The target is an acyl carrier protein from Actinomycetes.

Target sequence: MNQTQQPSPSRTDGTDGPAGGHPAGGRPTAGAVTGWVLAFLAELLDVSPDEIDPATPLDELGVDSATVLVMCAGLAAEFGIPVRPRDVLDHFTADAVGEHLSAPLPAGV

Starting nanobody, numbered sequentially along the chain: QLQLVESGGGLVQAGGSMRLSCAASRNAPGSLVGWHRQAPGKQRELVAKILAVITRYADSVKGRFTISRDNTKNTVYLQMNSLKVEDTAVYYCAAYTFAEGRWYWGQGTQVTVSS

Folding the sequences together gives this model.
């Protein structure tokens, strides 16, 4: 029955450990965040994530202010971190969002 | 680890309706969740998926099936209307968690549509 095209064979599928509802170890990785943004854009545009260049400015991909709010809510929910509109607007590519949300908080933020 | 439990399957007459539920063991509302199905002798196929508020459907079910999410219950639903005999399959819930970079699958629930 395990005929799936997405995961590898089910070797680690039973390792669920709820750690207070957030990923252990603090910050998400840049790759995980970029991956979420690419998947979100792929669903929005009805294309494969592999078709989206993660360096393309998000407004060229149809992201407007309403879409930014949806992205912020989704990122916050997936990664257990607060995400404000400026965290996306000031870092306006999938890669830039990934780098920004995975980085330590800078002094003077 | 995330556990997914499907429920709501069973026997239904063609033209009827049924709602499947996929209950998650922990909060994963930002995850990509999909319903897949596998009929006897067929490959598993995606039926519907949801990421955030964005939903997508296989052509064969558009207009008849609706995927939705209730984040307060950590549950994703598949409402199936106007059921056809060819919708007979085992239905699986799957979720991809980006934080962990991995897929989780439920055990499946049988849907049988009789003519």
């Amino acid at each position: 029955m395990n005929q799936t095209q997405q995961p590898s064979p089910s070797r680690t599928d039973g390792t669920d450990g709820p750690a207070g509802g957030h990923p252990a170890g603090g910050r998400p990785t840049a790759g995980a965040v970029t991956g979420w943004v690419l998947a979100f854009l792929a669903e929005l545009l009805d294309v494969s994530p592999d078709e989206i260049d993660p360096a393309t400015p998000l407004d060229e991909l149809g992201v407007d202010s309403a879409t930014v709010l949806v992205m912020c809510a989704g990122l916050a929910a997936e990664f257990g971190i607060p995400v404000r509109p400026r965290d996306v607007l000031d870092h306006f590519t999938a890669d830039a969002v990934g780098e920004h949300l995975s980085a330590p908080l800078p002094a003077g933020v | 680890q995330l556990q997914l439990v499907e429920s709501g399957g069973g026997l239904v007459q063609a033209g009827g309706s049924m709602r499947l539920s996929c209950a998650a063991s922990r909060n994963a509302p930002g995850s990509l969740v999909g319903w897949h199905r596998q009929a006897p002798g067929k490959q598993r196929e995606l039926v519907a998926k949801i990421l955030a508020v964005i939903t997508r459907y296989a052509d064969s079910v558009k207009g008849r099936f609706t995927i939705s999410r209730d984040n307060t219950k950590n549950t994703v639903y598949l409402q199936m209307n106007s059921l056809k005999v060819e919708d007979t399959a085992v239905y699986y819930c799957a979720a991809y968690t980006f934080a962990e970079g991995r897929w989780y699958w439920g055990q499946g629930t049988q849907v049988t549509v009789s003519s």

The structures and binding effects described here may be plausible, but all are computed and none is measured.

## Step 1: Gly30 to Arg

Each step alters the template, the best design so far, which at first is the starting nanobody. In its CDR1 loop, Gly30, whose backbone hydrogen-bonds to target Trp36, becomes Arg. Predicted affinity falls sharply, and the change is dropped. The variant has no reliably modelled binding position, but a long, charged side chain probably fits badly where the backbone lies so close to the target.

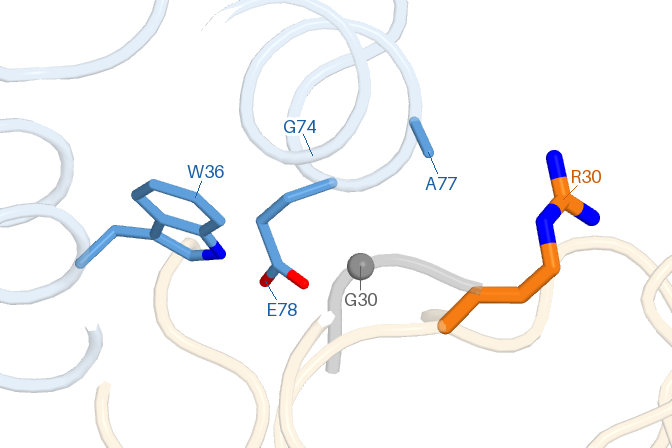
Gly30 to Arg, with the old residue in gray, the new one in orange and target Trp36, Gly74, Ala77 and Glu78 in blue. Throughout, dashed lines are the polar contacts of just the one model drawn; the text follows the consensus of the predictions, so the two can differ.

## Step 2: Phe98 to Gly

Phe98 in CDR3 becomes Gly. It lies against target Gly35, Trp36, Ala39, Glu78 and Phe79, and its backbone hydrogen-bonds to Glu78. The change is predicted to be severely damaging, so the template stands. No convincing complex emerges. Removing the ring presumably uncovers a largely nonpolar patch, and glycine may also loosen the loop.

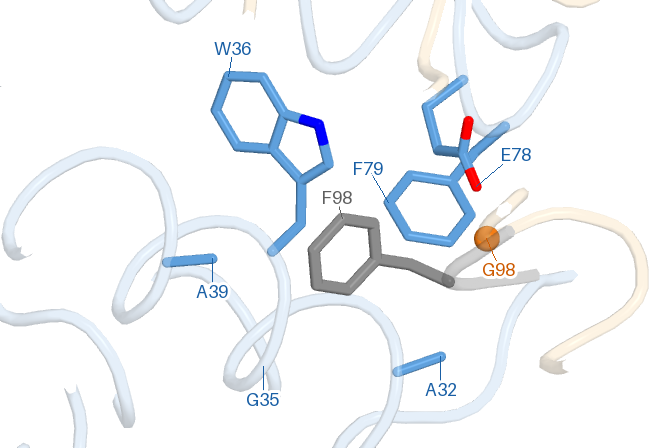
Phe98 to Gly, overlaid on the template's pose, with target Gly35, Trp36, Ala39, Glu78 and Phe79.

## Step 3: Ser31 to Tyr

Ser31 in CDR1, which hydrogen-bonds to target Glu78 through both backbone and side chain, becomes Tyr. This is computed to be unfavorable, and Ser stays. The binder shifts, and Tyr31 only grazes Glu78. Both residues carry a hydroxyl, but tyrosine likely holds it too far from the backbone to reproduce serine's compact grip.

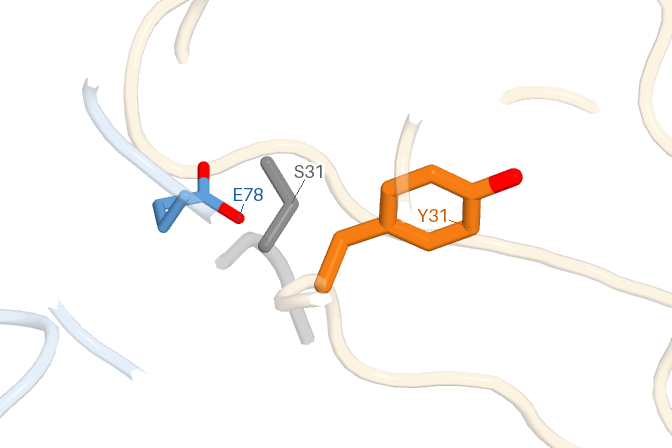
Ser31 to Tyr, beside target Glu78.

## Step 4: Gly101 to Glu

Gly101 in CDR3, which has no lasting contact with the target, becomes Glu. Predicted affinity rises, and the variant becomes the template. Glu101 rests against target Ala32, while the binder moves and Ser31 loses its side-chain bond to target Glu78. No salt bridge appears, so the benefit may come from added packing or a less flexible loop.

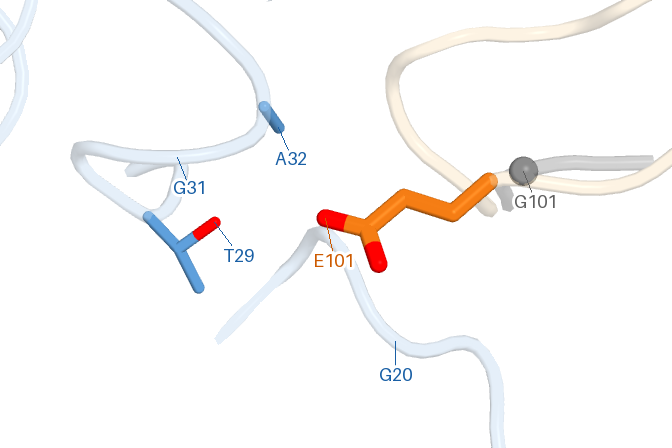
Gly101 to Glu, with target Gly20, Thr29, Gly31 and Ala32.

## Step 5: Arg102 to Tyr and Trp103 to Asn

Two CDR3 neighbors change together, Arg102 to Tyr and Trp103 to Asn. In this template, Arg102 only brushes target Thr15, and Trp103 has no consistent partner. The pair is computed to be strongly unfavorable and is discarded. The variant cannot be placed with confidence, and the sparse earlier contacts do not explain the loss. One or both residues may help shape the loop.

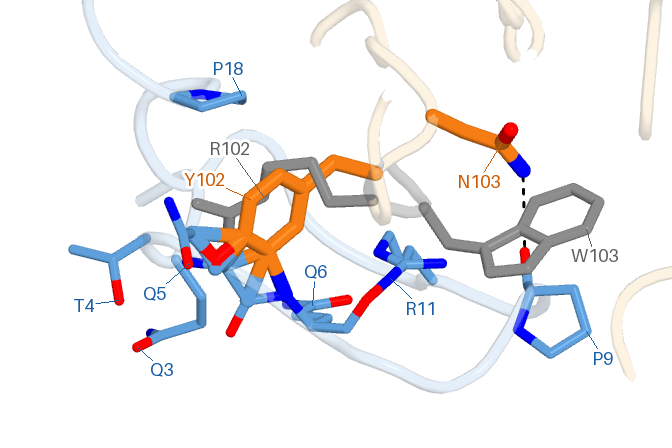
Arg102 to Tyr and Trp103 to Asn, with target residues including Gln3, Gln6, Pro9 and Arg11.

## Step 6: Pro29 to Leu and Arg102 to Leu

Leucine replaces both Pro29 in CDR1, which sits against target Ala77, and Arg102 in CDR3, which skims target Thr15. The combination is predicted to be advantageous, and both changes enter the template.

Leu29 reaches target Ala73 as well as Ala77, whereas Leu102 finds no stable contact. As the binder resettles, Ser31 regains its side-chain bond to target Glu78, and Ala99 leans on the same residue. Binder Ala52 and Glu101 part from target Phe40 and Ala32, respectively. Wider nonpolar coverage of the helix is a plausible cause, though neither change is tested alone.

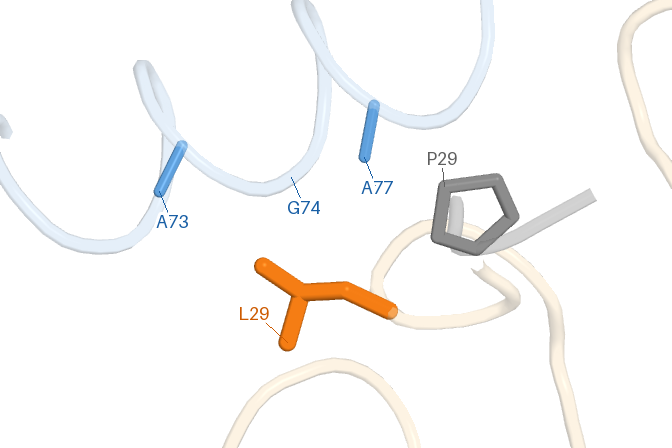
Pro29 to Leu, with target Ala73, Gly74 and Ala77.

## Step 7: Arg56 to Ser and Phe98 to Gly

Arg56 in CDR2 becomes Ser, and Phe98 becomes Gly. The arginine hydrogen-bonds to the backbone of target Glu43 and Leu44 and forms a salt bridge with Asp46, while Phe98 covers the patch around target Trp36. Predicted affinity falls steeply, and neither change is kept. No dependable pose is found. Given step 2, losing the ring could be enough to account for this, leaving the effect of Ser56 unknown.

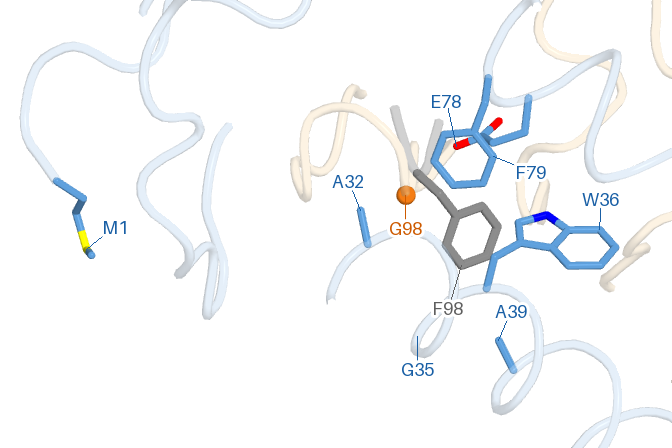
Phe98 to Gly, with target Gly35, Trp36, Ala39, Glu78 and Phe79.

## Step 8: Gly30 to Lys and Arg56 to Ile

Binder Gly30, bonded through its backbone to target Trp36, becomes Lys, and Arg56, which holds target Glu43, Leu44 and Asp46, becomes Ile. Together they are predicted to be highly damaging, and the template is unchanged.

Lys30 touches target Ala77 but lacks the Trp36 bond. Ile56 meets Glu43 and Asp46 with no polar group to offer them. In the displaced binder, Ser31 loses its backbone bond to target Glu78 and Lys49 its salt bridge to target Glu43, although Leu51 and Ala52 gain contacts. The lost polar bonds probably dominate, but the cost cannot be divided between the changes.

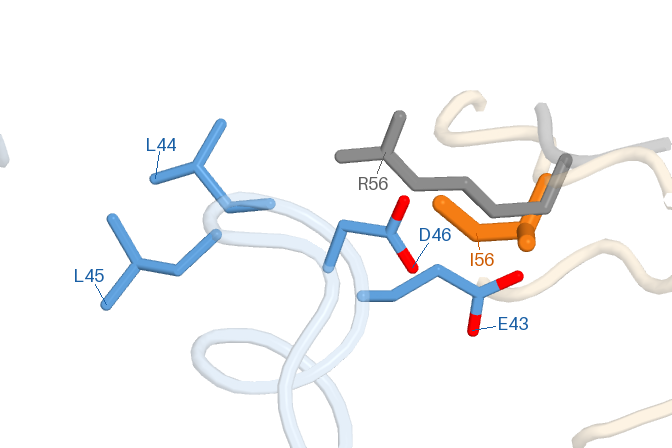
Arg56 to Ile, with target Glu43, Leu44, Leu45 and Asp46.

## Step 9: Thr97 to Ser and Trp103 to Ser

In CDR3, serine replaces Thr97, in marginal contact with target Glu78, and Trp103, which now lies against target Gln3. The result is computed to be unfavorable and is set aside. In an altered pose, Ser97 hydrogen-bonds to Glu78, and Ser103 just reaches target Ser10 and Arg11. Losing the large indole ring may outweigh the new bond, though the paired changes leave this uncertain.

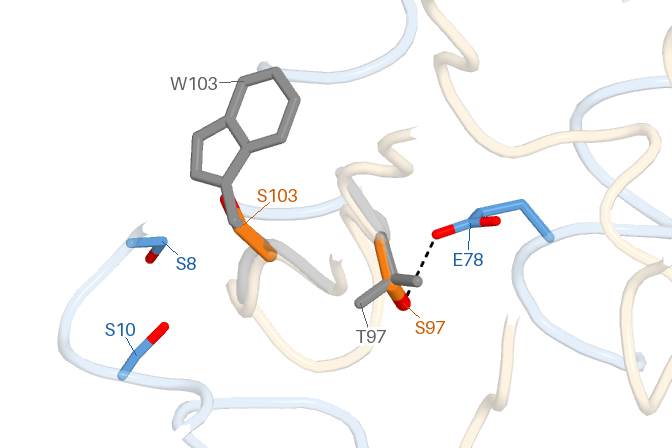
Trp103 to Ser and Thr97 to Ser, with the old binder overlaid on the new pose beside target Ser8, Ser10 and Glu78.

## Step 10: Leu29 to Tyr

Binder Leu29, lying on target Ala73 and Ala77, becomes Tyr. The change is computed to be favorable and is carried forward. Tyr29 keeps both contacts and adds target Gly74, and an accompanying shift brings framework Trp105 against target Pro7. Alanine and glycine leave a low, open face on a helix, which a flat ring likely covers better than a branched chain does.

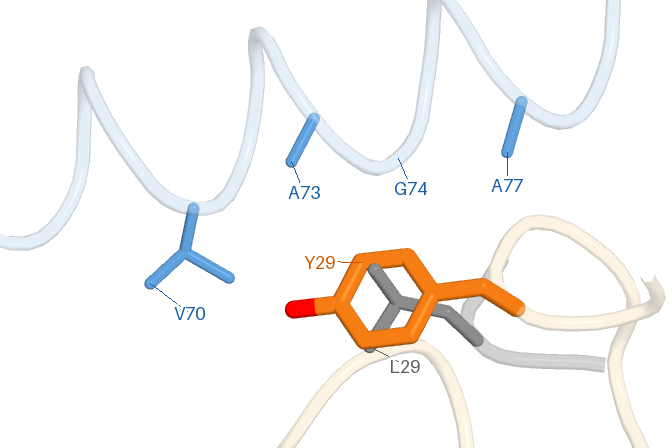
Leu29 to Tyr, with target Val70, Ala73, Gly74 and Ala77.

## Step 11: Asn27 to Tyr and Tyr104 to Asn

Asn27 in CDR1, lightly touching target Ala77, becomes Tyr, while Tyr104 in CDR3, resting on target Ser10, becomes Asn. Predicted affinity holds about level, so the template remains. Tyr27 settles onto Ala77, Asn104 has no regular partner, and binder Glu100 moves near the like-charged target Glu78. Gains and losses may cancel.

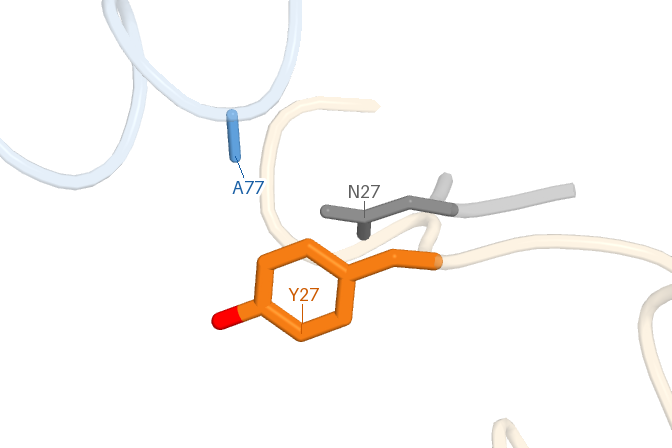
Asn27 to Tyr, beside target Ala77.

## Step 12: Tyr29 to Phe and Thr97 to Ser

Binder Tyr29, spanning target Ala73, Gly74 and Ala77, becomes Phe, and Thr97, at the edge of target Glu78, becomes Ser. The pair is predicted to be tolerated, without clear gain, and is not adopted. Phe29 retains Ala73 and Gly74 but loses Ala77, and Ser97 again bonds to Glu78. The ring at position 29 seems to matter more than its hydroxyl, unless the new bond masks a loss.

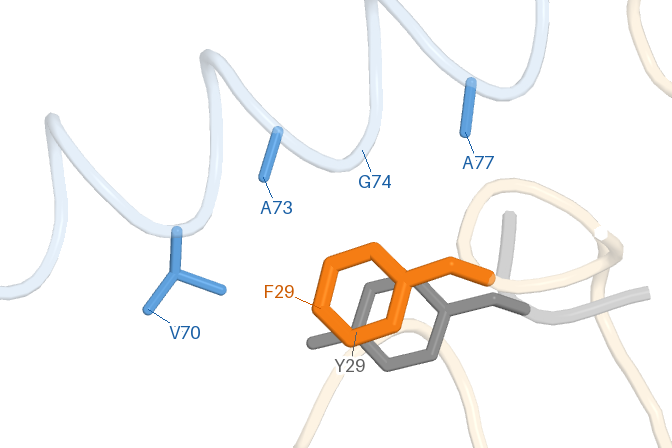
Tyr29 to Phe, with target Val70, Ala73, Gly74 and Ala77.

## Step 13: Phe98 to Tyr

Binder Phe98, here contacting target Gly35, Trp36, Ala39 and Glu78, becomes Tyr. The change is computed to be roughly neutral, and Phe is retained. Tyr98 preserves the backbone bond to Glu78 and the packing, apart from Gly35, while binder Leu51 slips off Trp36 and Ala39. Compared with glycine at this position, either aromatic ring appears to supply the coverage needed.

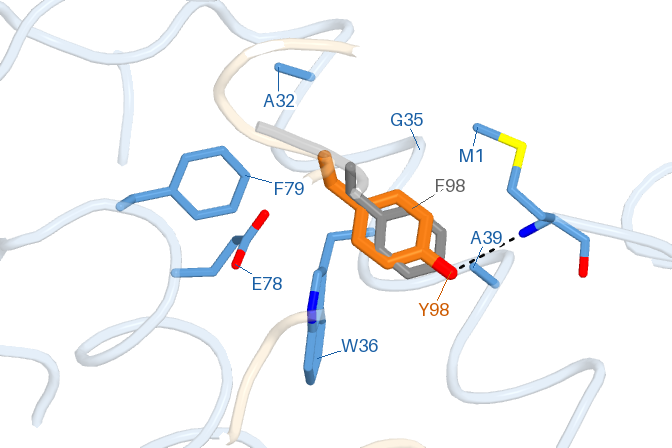
Phe98 to Tyr, with target Gly35, Trp36, Ala39, Glu78 and Phe79.

## Step 14: Arg56 to Lys

Binder Arg56, paired with target Asp46 and bonded to the backbone of Glu43 and Leu44, becomes Lys. Predicted affinity is essentially unchanged, and the template keeps Arg. Lys56 maintains the salt bridge and the Glu43 bond but lets go of Leu44. Elsewhere, binder Ala99 gains a backbone bond to target His22, while Leu51 and Phe98 lose some packing. A long, positively charged side chain seems sufficient for this acidic site.

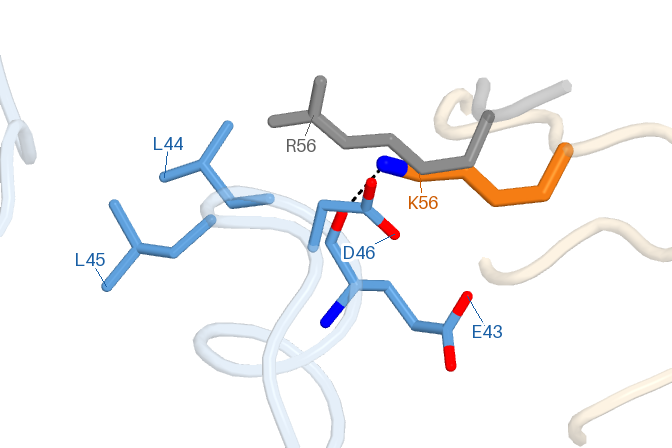
Arg56 to Lys, with target Glu43, Leu44, Leu45 and Asp46.

## Step 15: Gly30 to Trp

Binder Gly30, whose contact is its backbone bond to target Trp36, becomes Trp. Predicted affinity falls, and Gly stays. Trp30 keeps the bond and spreads over target Trp36, Val70, Ala73, Gly74 and Ala77, but binder Tyr29 loses its whole footing on that helix face. The two rings apparently compete for one surface, and new contacts from binder Arg56, Phe98 and Glu101 do not compensate.

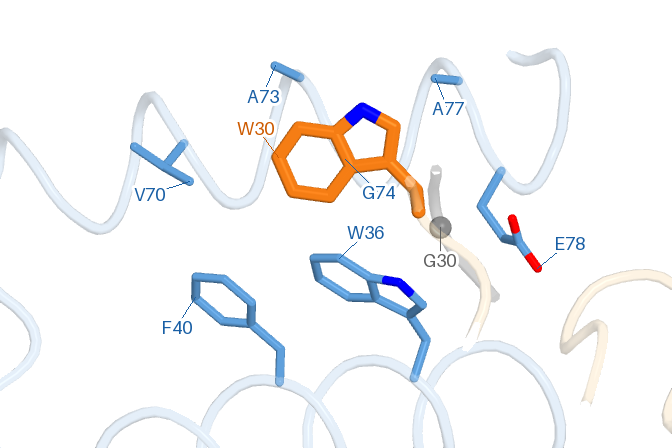
Gly30 to Trp, with target Trp36, Val70, Ala73, Gly74 and Ala77.

## Step 16: Leu51 to Ala

Leu51 in CDR2, nestled among target Trp36, Ala39, Phe40 and Glu43, becomes Ala. This is predicted to be damaging, and the template keeps Leu. Ala51 reaches only Glu43, and binder Tyr29 drifts from target Ala77. A methyl group is probably too short to fill this hydrophobic site.

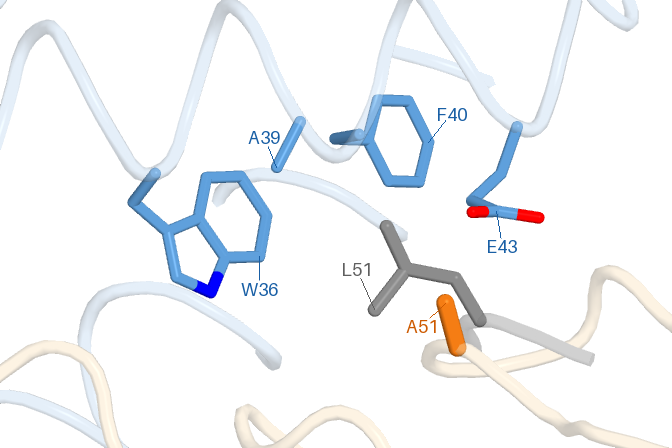
Leu51 to Ala, with target Trp36, Ala39, Phe40 and Glu43.

## The resulting design and the target's preferences

The best design of the series is the template from step 10. It carries Pro29 to Tyr, Gly101 to Glu and Arg102 to Leu, and is computed to be far more favorable than the start, with a confidently modelled interface.

Final sequence: QLQLVESGGGLVQAGGSMRLSCAASRNAYGSLVGWHRQAPGKQRELVAKILAVITRYADSVKGRFTISRDNTKNTVYLQMNSLKVEDTAVYYCAAYTFAEELWYWGQGTQVTVSS

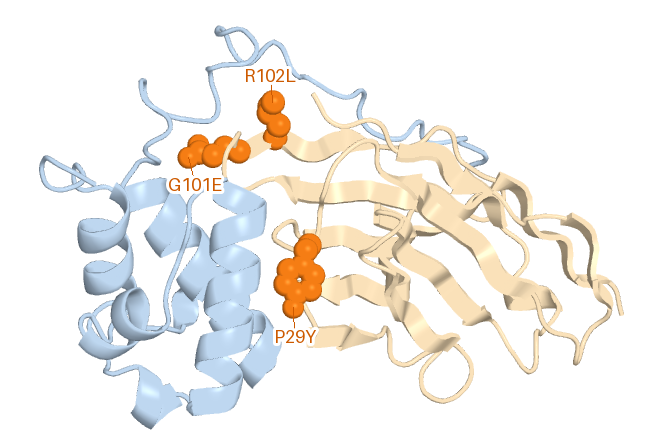
The whole final complex, with the target in pale blue, the binder in pale orange and side chains that differ from the start as orange spheres.

The predictions favor a binder that covers the target's nonpolar helix faces. That means Phe or Tyr at position 98 over target Trp36 and Ala39, a leucine-sized side chain at 51 reaching target Phe40, and an aromatic ring at 29 over target Ala73 and Gly74. Binder Val53 and Ile54 extend this surface, although neither is varied.

Polar anchors flank that packing. The models favor a small Ser31 bonded to target Glu78, which the backbone of binder residues 98 and 99 also holds, and Arg or Lys at 56 facing target Asp46. Binder Lys49 pairs with target Glu43. Glu is preferred to Gly at 101, while Leu102, which ends up against target Arg11 and Thr12, is never assessed alone.

The predictions argue against bulky residues at 30 and 31 and against trimming 51 or 98. Replacing Trp103 or removing the charge at 56 also looks risky, though the evidence comes only from paired changes. Added contact appears to help only when it does not push a well-placed neighbor off the target.